A proline sits in one of the strands at the site we are looking at, offering a small nonpolar ring and a backbone carbonyl, but no backbone NH. It belongs to our target, a FlgD Ig-like domain-containing protein from Streptomyces.

Here is the target sequence: MALDTRNDYEPDEKPSFRMRATNTSSTHCKADFGPKAAVLTIQNDSAEVVWSSKDCPRPGQDLVLNVPAKSAISHTVEWDRTRSEPKCATPPAGRVPAGTYLVELRFPGEPVKPQSFVLKKG

And here is the 70-residue minibinder we start from: SGGPLYMFDENGNLIEVTDEELDAMTLKDIHEKQNAAQKAVKDPKKRELLKEAFRAVQKRKIARMKAAAQ

Co-folded model of the target and the binder:
């Protein structure tokens, strides 16, 4: 499973995170892109978690897709630059400040894959 | 805690990073070093190795930051 994001984002852009599941085998497999199975976590430059896909998923957002042999599929998650809290608790209002952030993808059976990106000042 | 750690310098050369050097860098510093190194490297295979190296650096950096904050 690969994770891609742009190097930086202008103030009016939503950060996007593209996850790609590649099946190199001769048999089909399944990839779960659901917000609790392919967990995205964003941390600020103080290692504080500001958002996670598992914090407030909508019911029925499980996304288990079949990956044909020797093929790949992808799924993109957009983030609106707001904080999240576990179990859909109300987060602090407003967008997170400009700065350097780290997005991490945790997917079962794979190493954690961090990538940094910058939210530019307005 | 995991043996030697490497990144690439602004000329595209592989260099070793100690934990002391890593502790002295911010996430912003690491991000900027990756950008500079990527500008110096055009070979697709070397660019992929560069990305993997910086992912390992970022992983250890955040782990050390979390350990220090506990």
């Amino acid at each position: 499973m690969a994770l891609d994001t742009r190097n930086d984002y202008e103030p009016d852009e939503k950060p996007s995170f593209r996850m790609r599941a590649t099946n190199t085998s001769s048999t089909h497999c399944k990839a779960d892109f659901g917000p609790k199975a392919a967990v995205l976590t964003i941390q600020n430059d103080s290692a504080e978690v500001v958002w996670s896909s598992k914090d407030c998923p909508r019911p029925g957002q499980d996304l288990v897709l079949n990956v044909p042999a020797k093929s790949a599929i992808s799924h993109t998650v957009e983030w609106d630059r707001t904080r999240s809290e576990p179990k859909c608790a109300t987060p602090p209002a407003g967008r997170v400040p400009a700065g350097t952030y780290l997005v991490e993808l945790r997917f079962p059976g794979e190493p954690v894959k961090p990538q940094s990106f910058v939210l530019k000042k307005g | 805690s995991g043996g030697p750690l490497y990144m690439f310098d602004e000329n595209g050369n592989l260099i070793e990073v100690t934990d002391e050097e890593l502790d002295a860098m911010t996430l912003k510093d690491i991000h900027e070093k990756q950008n500079a190194a990527q500008k110096a490297v055009k070979d697709p295979k070397k660019r992929e190795l560069l990305k993997e190296a910086f992912r390992a650096v970022q992983k250890r950096k955040i782990a050390r930051m979390k350990a220090a904050a506990q």

The structures are models, and every statement about binding is a prediction drawn from them, with nothing measured. The proline is Pro114, and the site spans several strands and nearby loops. Edited residues always belong to the binder, and the partners I name for them belong to the target. The starting design, which the model cannot place with confidence, is our first running best.

We begin with Leu27 to Asn and His31 to Asn in the binder's second helix, plus Arg55 to Thr in its third. The variant ranks worse. Neither design has a reliable placement, so there are no contacts to explain the difference, and we keep the start.

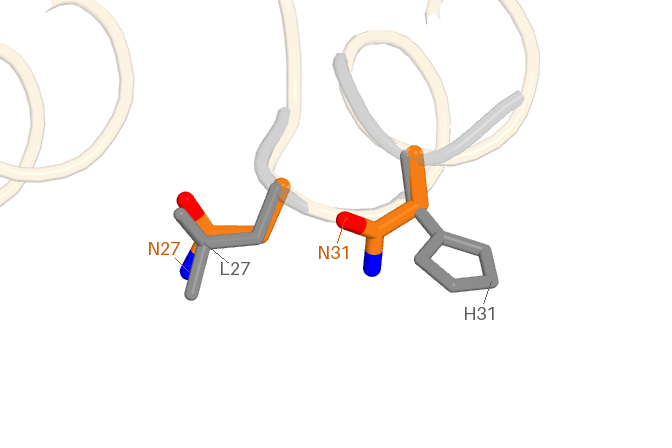
Leu27 to Asn and His31 to Asn, with the old binder laid onto the new pose; old side chains are gray, new ones orange and target residues blue, though none is near enough to draw here. Here and below, any dashes link polar atoms that lie close in one sampled model; the text counts only contacts that most of the models share.

Next come Gln34 to Phe in the second helix and Lys59 to Leu in the third, and predicted affinity is higher. A defined pose appears, with Phe34 against the target's Asn7 and Leu59 against Pro114. Both edits replace polar side chains with nonpolar ones, and leucine is a natural partner for a proline ring, though either edit could be responsible. This becomes the running best.

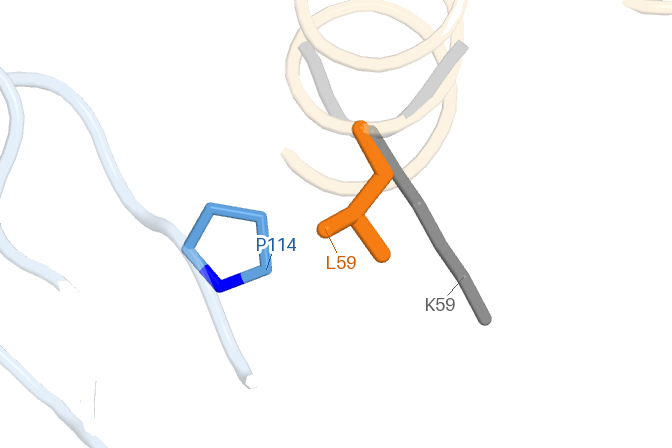
Lys59 to Leu beside target Pro114, with the old binder laid onto the new pose.

On that background, Leu27 to Met with Lys66 to Met ranks far worse. Leu27 was resting on Thr100 and Ser116, while Lys66, in the third helix, formed a salt bridge with Glu104. Methionine cannot supply that charge and is more flexible than leucine, which may be why the pose becomes uncertain.

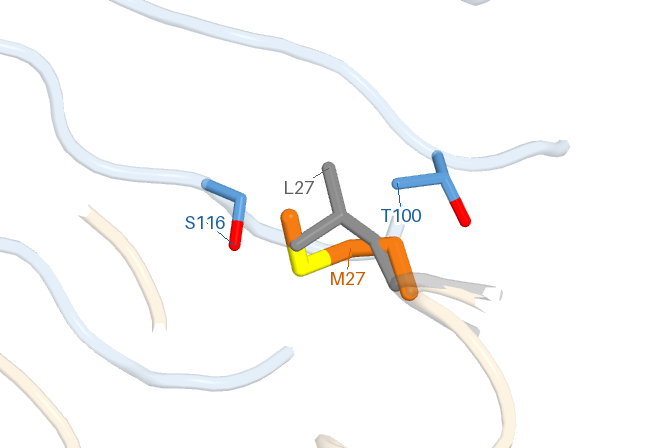
Leu27 to Met, with target Thr100 and Ser116.

Lys28 to Glu and Asn35 to Tyr, both in the second helix, are expected to hurt badly. Lys28 only grazed Thr100, but Asn35 hydrogen-bonded to Asn7 and Asp8. A bulky ring may not fit where that small amide sat, and the charge reversal could also matter. No dependable pose remains.

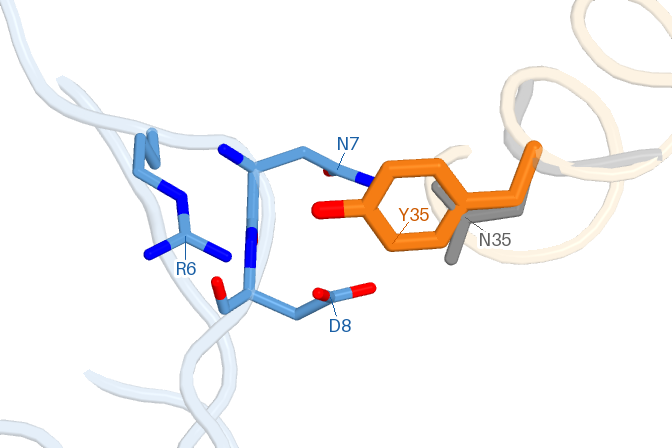
Asn35 to Tyr near target Arg6, Asn7 and Asp8, with the variant laid onto the earlier pose.

With Gln58 to Arg and Lys66 to Gln, the binder is predicted to bind more weakly. In the third helix, Gln58 lay against Gln115 and Ser116, hydrogen-bonding to the serine's side chain and backbone. Arginine is longer and cannot accept hydrogen bonds through its side chain, while Gln66 gives up the salt bridge. Either could explain why the model loses the placement.

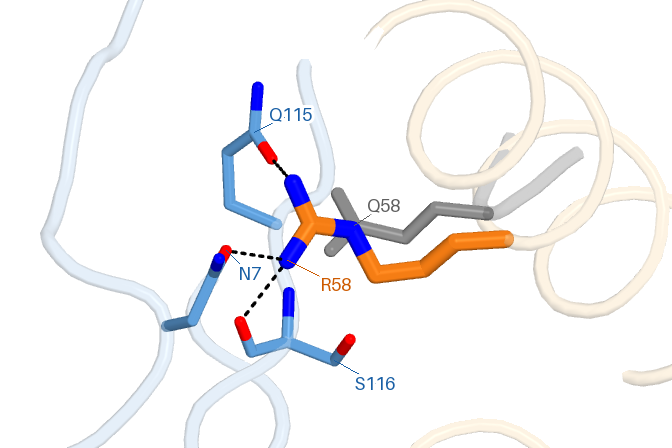
Gln58 to Arg, with target Asn7, Gln115 and Ser116.

Now take Arg55 to Ser and Leu59 to Met: predicted affinity is lower, and the pose is again uncertain. Arg55 had no steady partner, so suspicion falls on Leu59, whose branched shape may suit Pro114 better than methionine does.

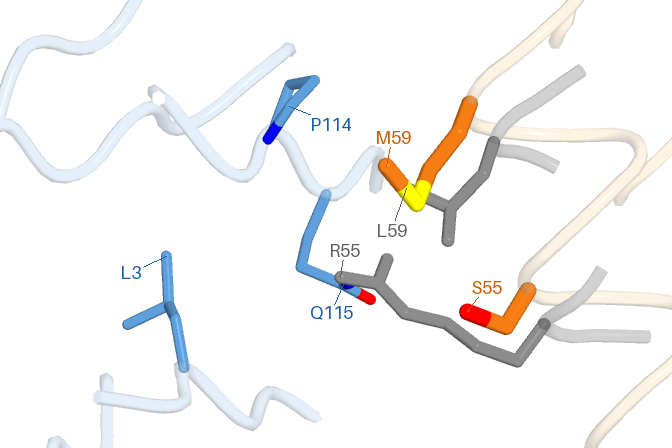
Arg55 to Ser and Leu59 to Met, with target Leu3, Pro114 and Gln115.

His31 to Asp, together with Arg55 to His, ranks far worse. His31 was hydrogen-bonding to Asn7, including its backbone, and to Ser116, while lying against both of them, Phe117 and Val118. Aspartate has no ring and brings a negative charge into that snug spot. This seems a likelier cause of the lost pose than replacing the unengaged Arg55.

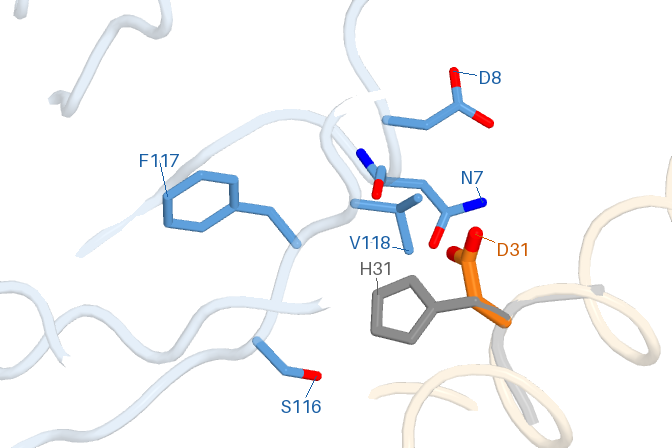
His31 to Asp among target Asn7, Asp8, Ser116, Phe117 and Val118, with the variant laid onto the earlier pose.

Then we have Arg55 to Gln and Ile62 to Val in the third helix, predicted to bind much more tightly. Gln55 lies against Pro114 and hydrogen-bonds to its backbone, a job well suited to an amide. Ile62 touched Leu102 and Pro114, whereas the smaller valine just brushes Gln43, Ala47 and Leu102.

The whole binder shifts. Leu27 trades Ser116 for Asp45, Gln58 reaches Leu102, and Lys51 forms a salt bridge with Asp4, while the hydrogen bonds from Asn35 to Asp8 and from Gln58 to the Ser116 backbone disappear. The gain may come from this reseating as much as from any single contact. We carry both edits forward.

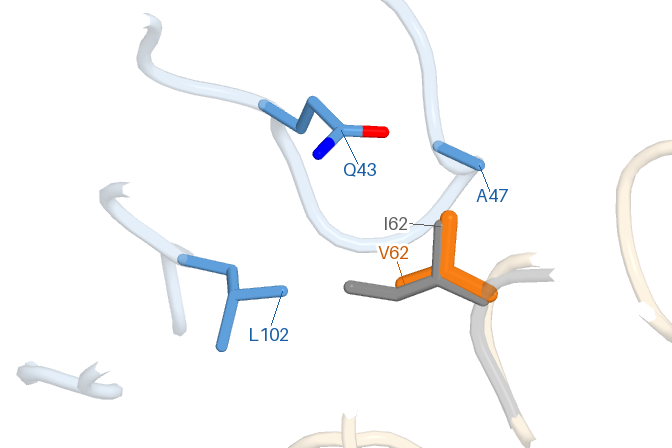
Ile62 to Val near target Gln43, Ala47 and Leu102, with the old binder laid onto the new pose.

Asn13 to Glu, in the binder's second strand, and Leu27 to Gln are expected to help. Position 13 has no steady partner either way. Gln27 keeps the contact with Asp45 and adds Thr100, polar neighbors that plausibly suit an amide. The binder's Phe54 also settles onto Pro114 and Gln115, although the Lys51 salt bridge goes, as do the hydrogen bonds from Gln55 to Pro114 and Gln58 to Ser116. This is the new running best.

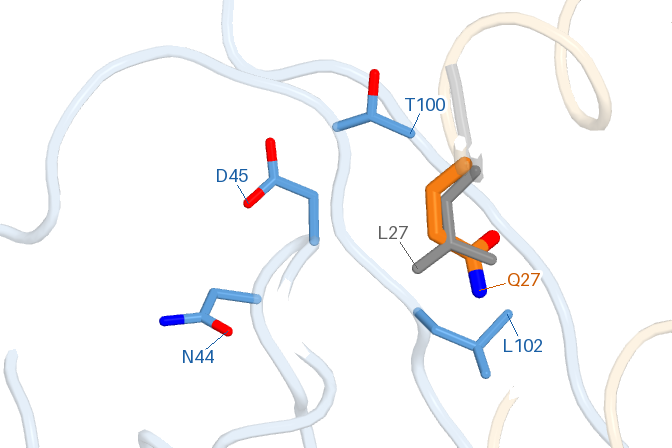
Leu27 to Gln, with target Asn44, Asp45, Thr100 and Leu102.

Pair Met7 to Gly, in the binder's first strand, with Gln27 to Leu, and the variant ranks worse. Position 7 makes no lasting contact before or after. Leu27 holds Asp45 but loses Thr100, and Phe54 leaves Pro114 and Gln115. The Lys51 salt bridge and the Gln58 bond to Ser116 return, and Leu59 touches Pro114 again, but apparently these do not compensate.

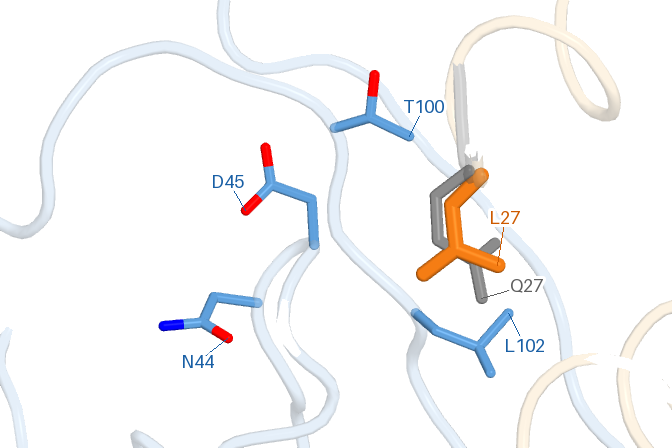
Gln27 to Leu, with target Asn44, Asp45, Thr100 and Leu102.

For His31 to Ser with Leu59 to Trp, predicted affinity is far lower, with no trustworthy pose. Serine is probably too short to span Asn7 and the strand from Ser116 to Val118 as histidine did. Leu59 was by now resting on Val112, where tryptophan may be too large.

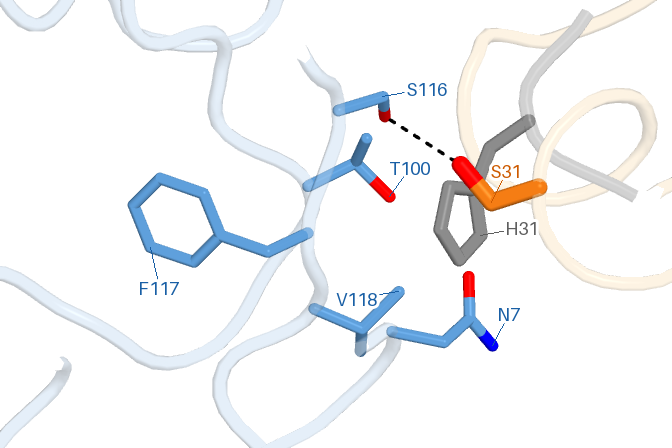
His31 to Ser, with target Asn7, Thr100, Ser116, Phe117 and Val118.

Gln27 to Leu, Gln58 to Leu and Met65 to Ile together leave the ranking about the same. Leu27 adds Tyr101 and Leu102 to its neighbors, and Leu58 adds Gln115 and Ser116. In the third helix, Ile65 covers Ser46 and Ala47 just as methionine did, and Leu59 regains Pro114. However, Phe54 loses its contacts and Lys51 approaches the like-charged Arg20, so gains and losses may cancel. The running best stays, with both glutamines.

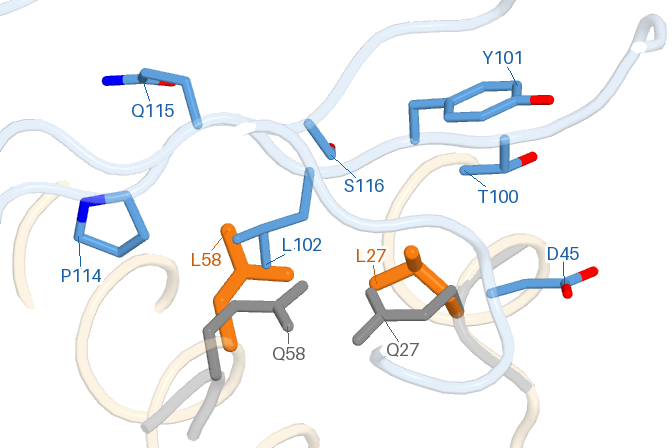
Gln27 to Leu and Gln58 to Leu, with target Asp45, Thr100, Tyr101, Leu102, Pro114, Gln115 and Ser116.

His31 to Thr and Val62 to Ser give a variant predicted to bind much more weakly, and its placement is unclear. Threonine lacks the ring that lay between Asn7 and Phe117, and serine offers less nonpolar surface than valine had against Gln43. Every replacement of His31 so far has fared worse, though always alongside other edits.

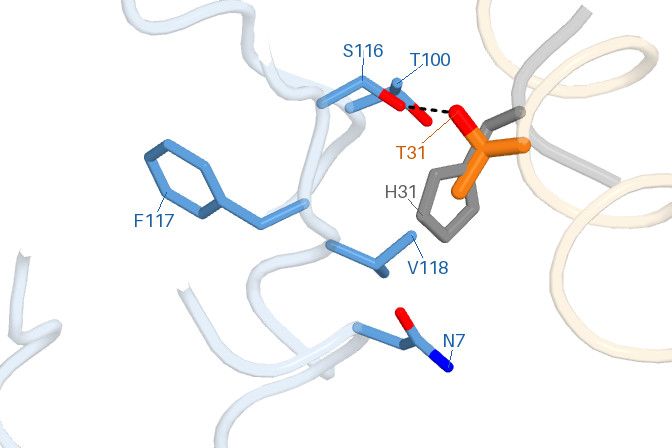
His31 to Thr, with target Asn7, Thr100, Ser116, Phe117 and Val118.

Now combine Met7 to Gly, Lys51 to Tyr and Met65 to Ile. The result ranks better. Gly7 stays out of the interface, and Ile65 keeps Ser46 and Ala47. The visible difference is in the third helix, where Lys51 had no steady partner and Tyr51 hydrogen-bonds to the Pro114 backbone. A hydroxyl held out on a rigid ring suits that carbonyl, making tyrosine the likely, though not isolated, contributor. All three edits join the running best.

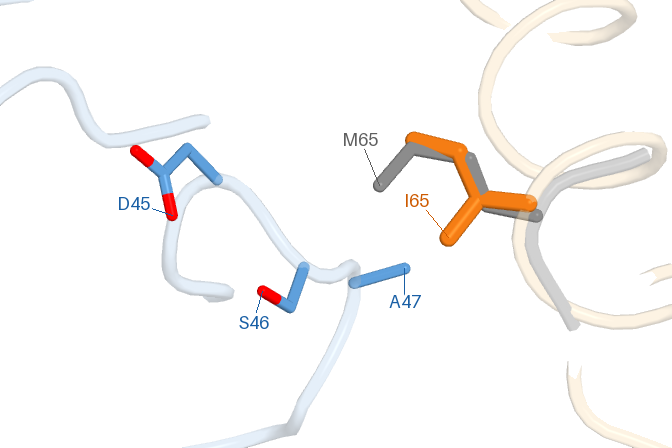
Met65 to Ile, with target Asp45, Ser46 and Ala47.

Tyr51 to Pro, Gln55 to Leu and Leu59 to Arg are expected to hurt severely. Tyr51 was bonded to the Pro114 backbone, and Gln55 to the Val112 backbone while leaning on Pro114. Neither new side chain can make those bonds. Proline may also disturb the helix, and arginine puts a charge where leucine met Val112. The model no longer settles on a pose.

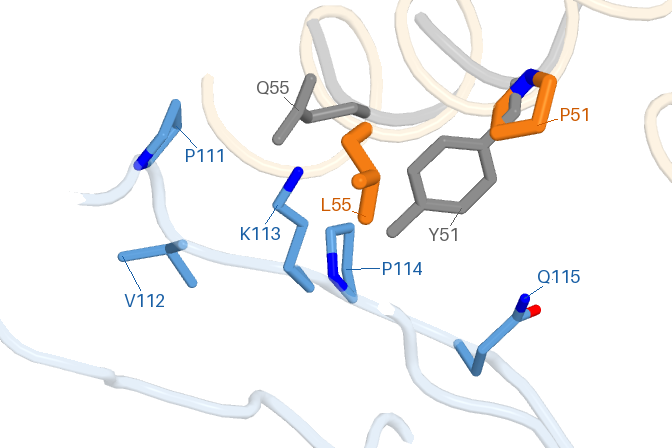
Tyr51 to Pro and Gln55 to Leu near target Pro111 through Gln115, with the variant laid onto the earlier pose.

With Tyr51 to Ile and Phe54 to Leu, predicted affinity is much lower. Ile51 cannot bond to Pro114 and only skims Gln115, while Leu54 loses the hold that phenylalanine had on both. Gln55 gives up its bond to Val112 and touches Lys113. Gln58 regains Ser116 and Leu59 regains Pro114, yet these seem poor substitutes for the two aromatic side chains.

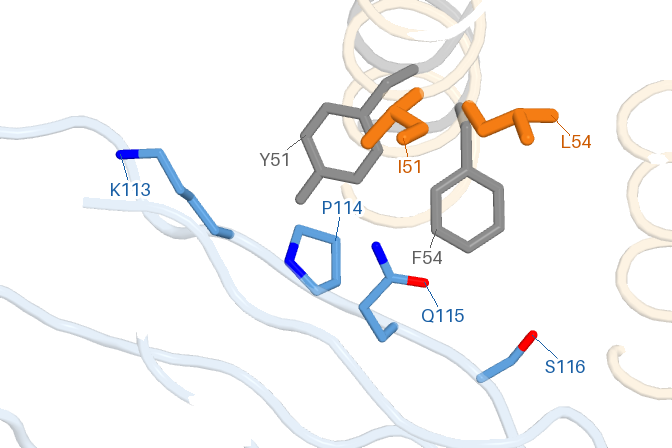
Tyr51 to Ile and Phe54 to Leu, with target Lys113, Pro114, Gln115 and Ser116.

The overall best is therefore the variant that introduced Tyr51. It ranks far better than the start and has a confidently modeled interface. It carries Met7 to Gly, Asn13 to Glu, Leu27 to Gln, Gln34 to Phe, Lys51 to Tyr, Arg55 to Gln, Lys59 to Leu, Ile62 to Val and Met65 to Ile.

Its sequence is: SGGPLYGFDENGELIEVTDEELDAMTQKDIHEKFNAAQKAVKDPKKRELLYEAFQAVQLRKVARIKAAAQ

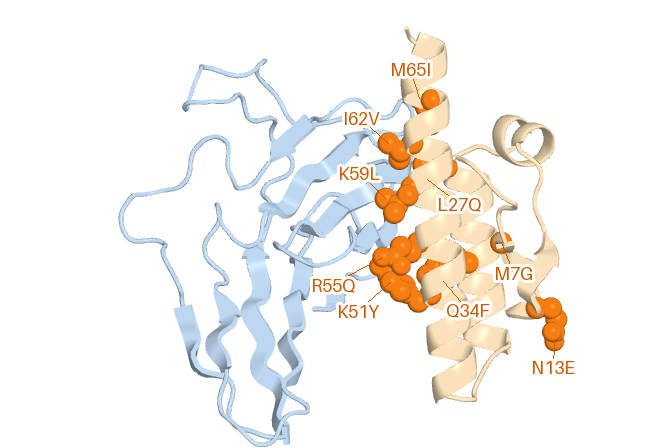
The final complex, with the target pale blue, the binder pale orange and side chains that differ from the start as orange spheres.

So what does this target want? Remembering that the edits always came in groups, the predictions favor a third helix that surrounds Pro114. That means tyrosine at 51 to bond to its backbone, phenylalanine at 54 and glutamine or perhaps leucine at 58 to lie against it, and glutamine at 55 to touch it while bonding to the Val112 backbone. Further along, they favor moderate nonpolar side chains: Leu59 on Val112, Val62 on Gln43, and isoleucine or methionine at 65 on Ser46 and Ala47. Lys66 is retained, though it ends up against Ala47 without its earlier salt bridge.

On the second helix, the predictions favor histidine at 31, bonding to Asn7 and Ser116 and nestling against Thr100, Phe117 and Val118. Beside it, Asn35 meets Asn7, and glutamine has a tentative edge over leucine at 27, next to Asp45 and Thr100. They argue against small polar or acidic residues at 31, a large ring at 35, a bulky or charged residue at 59, and giving up the aromatic pair at 51 and 54.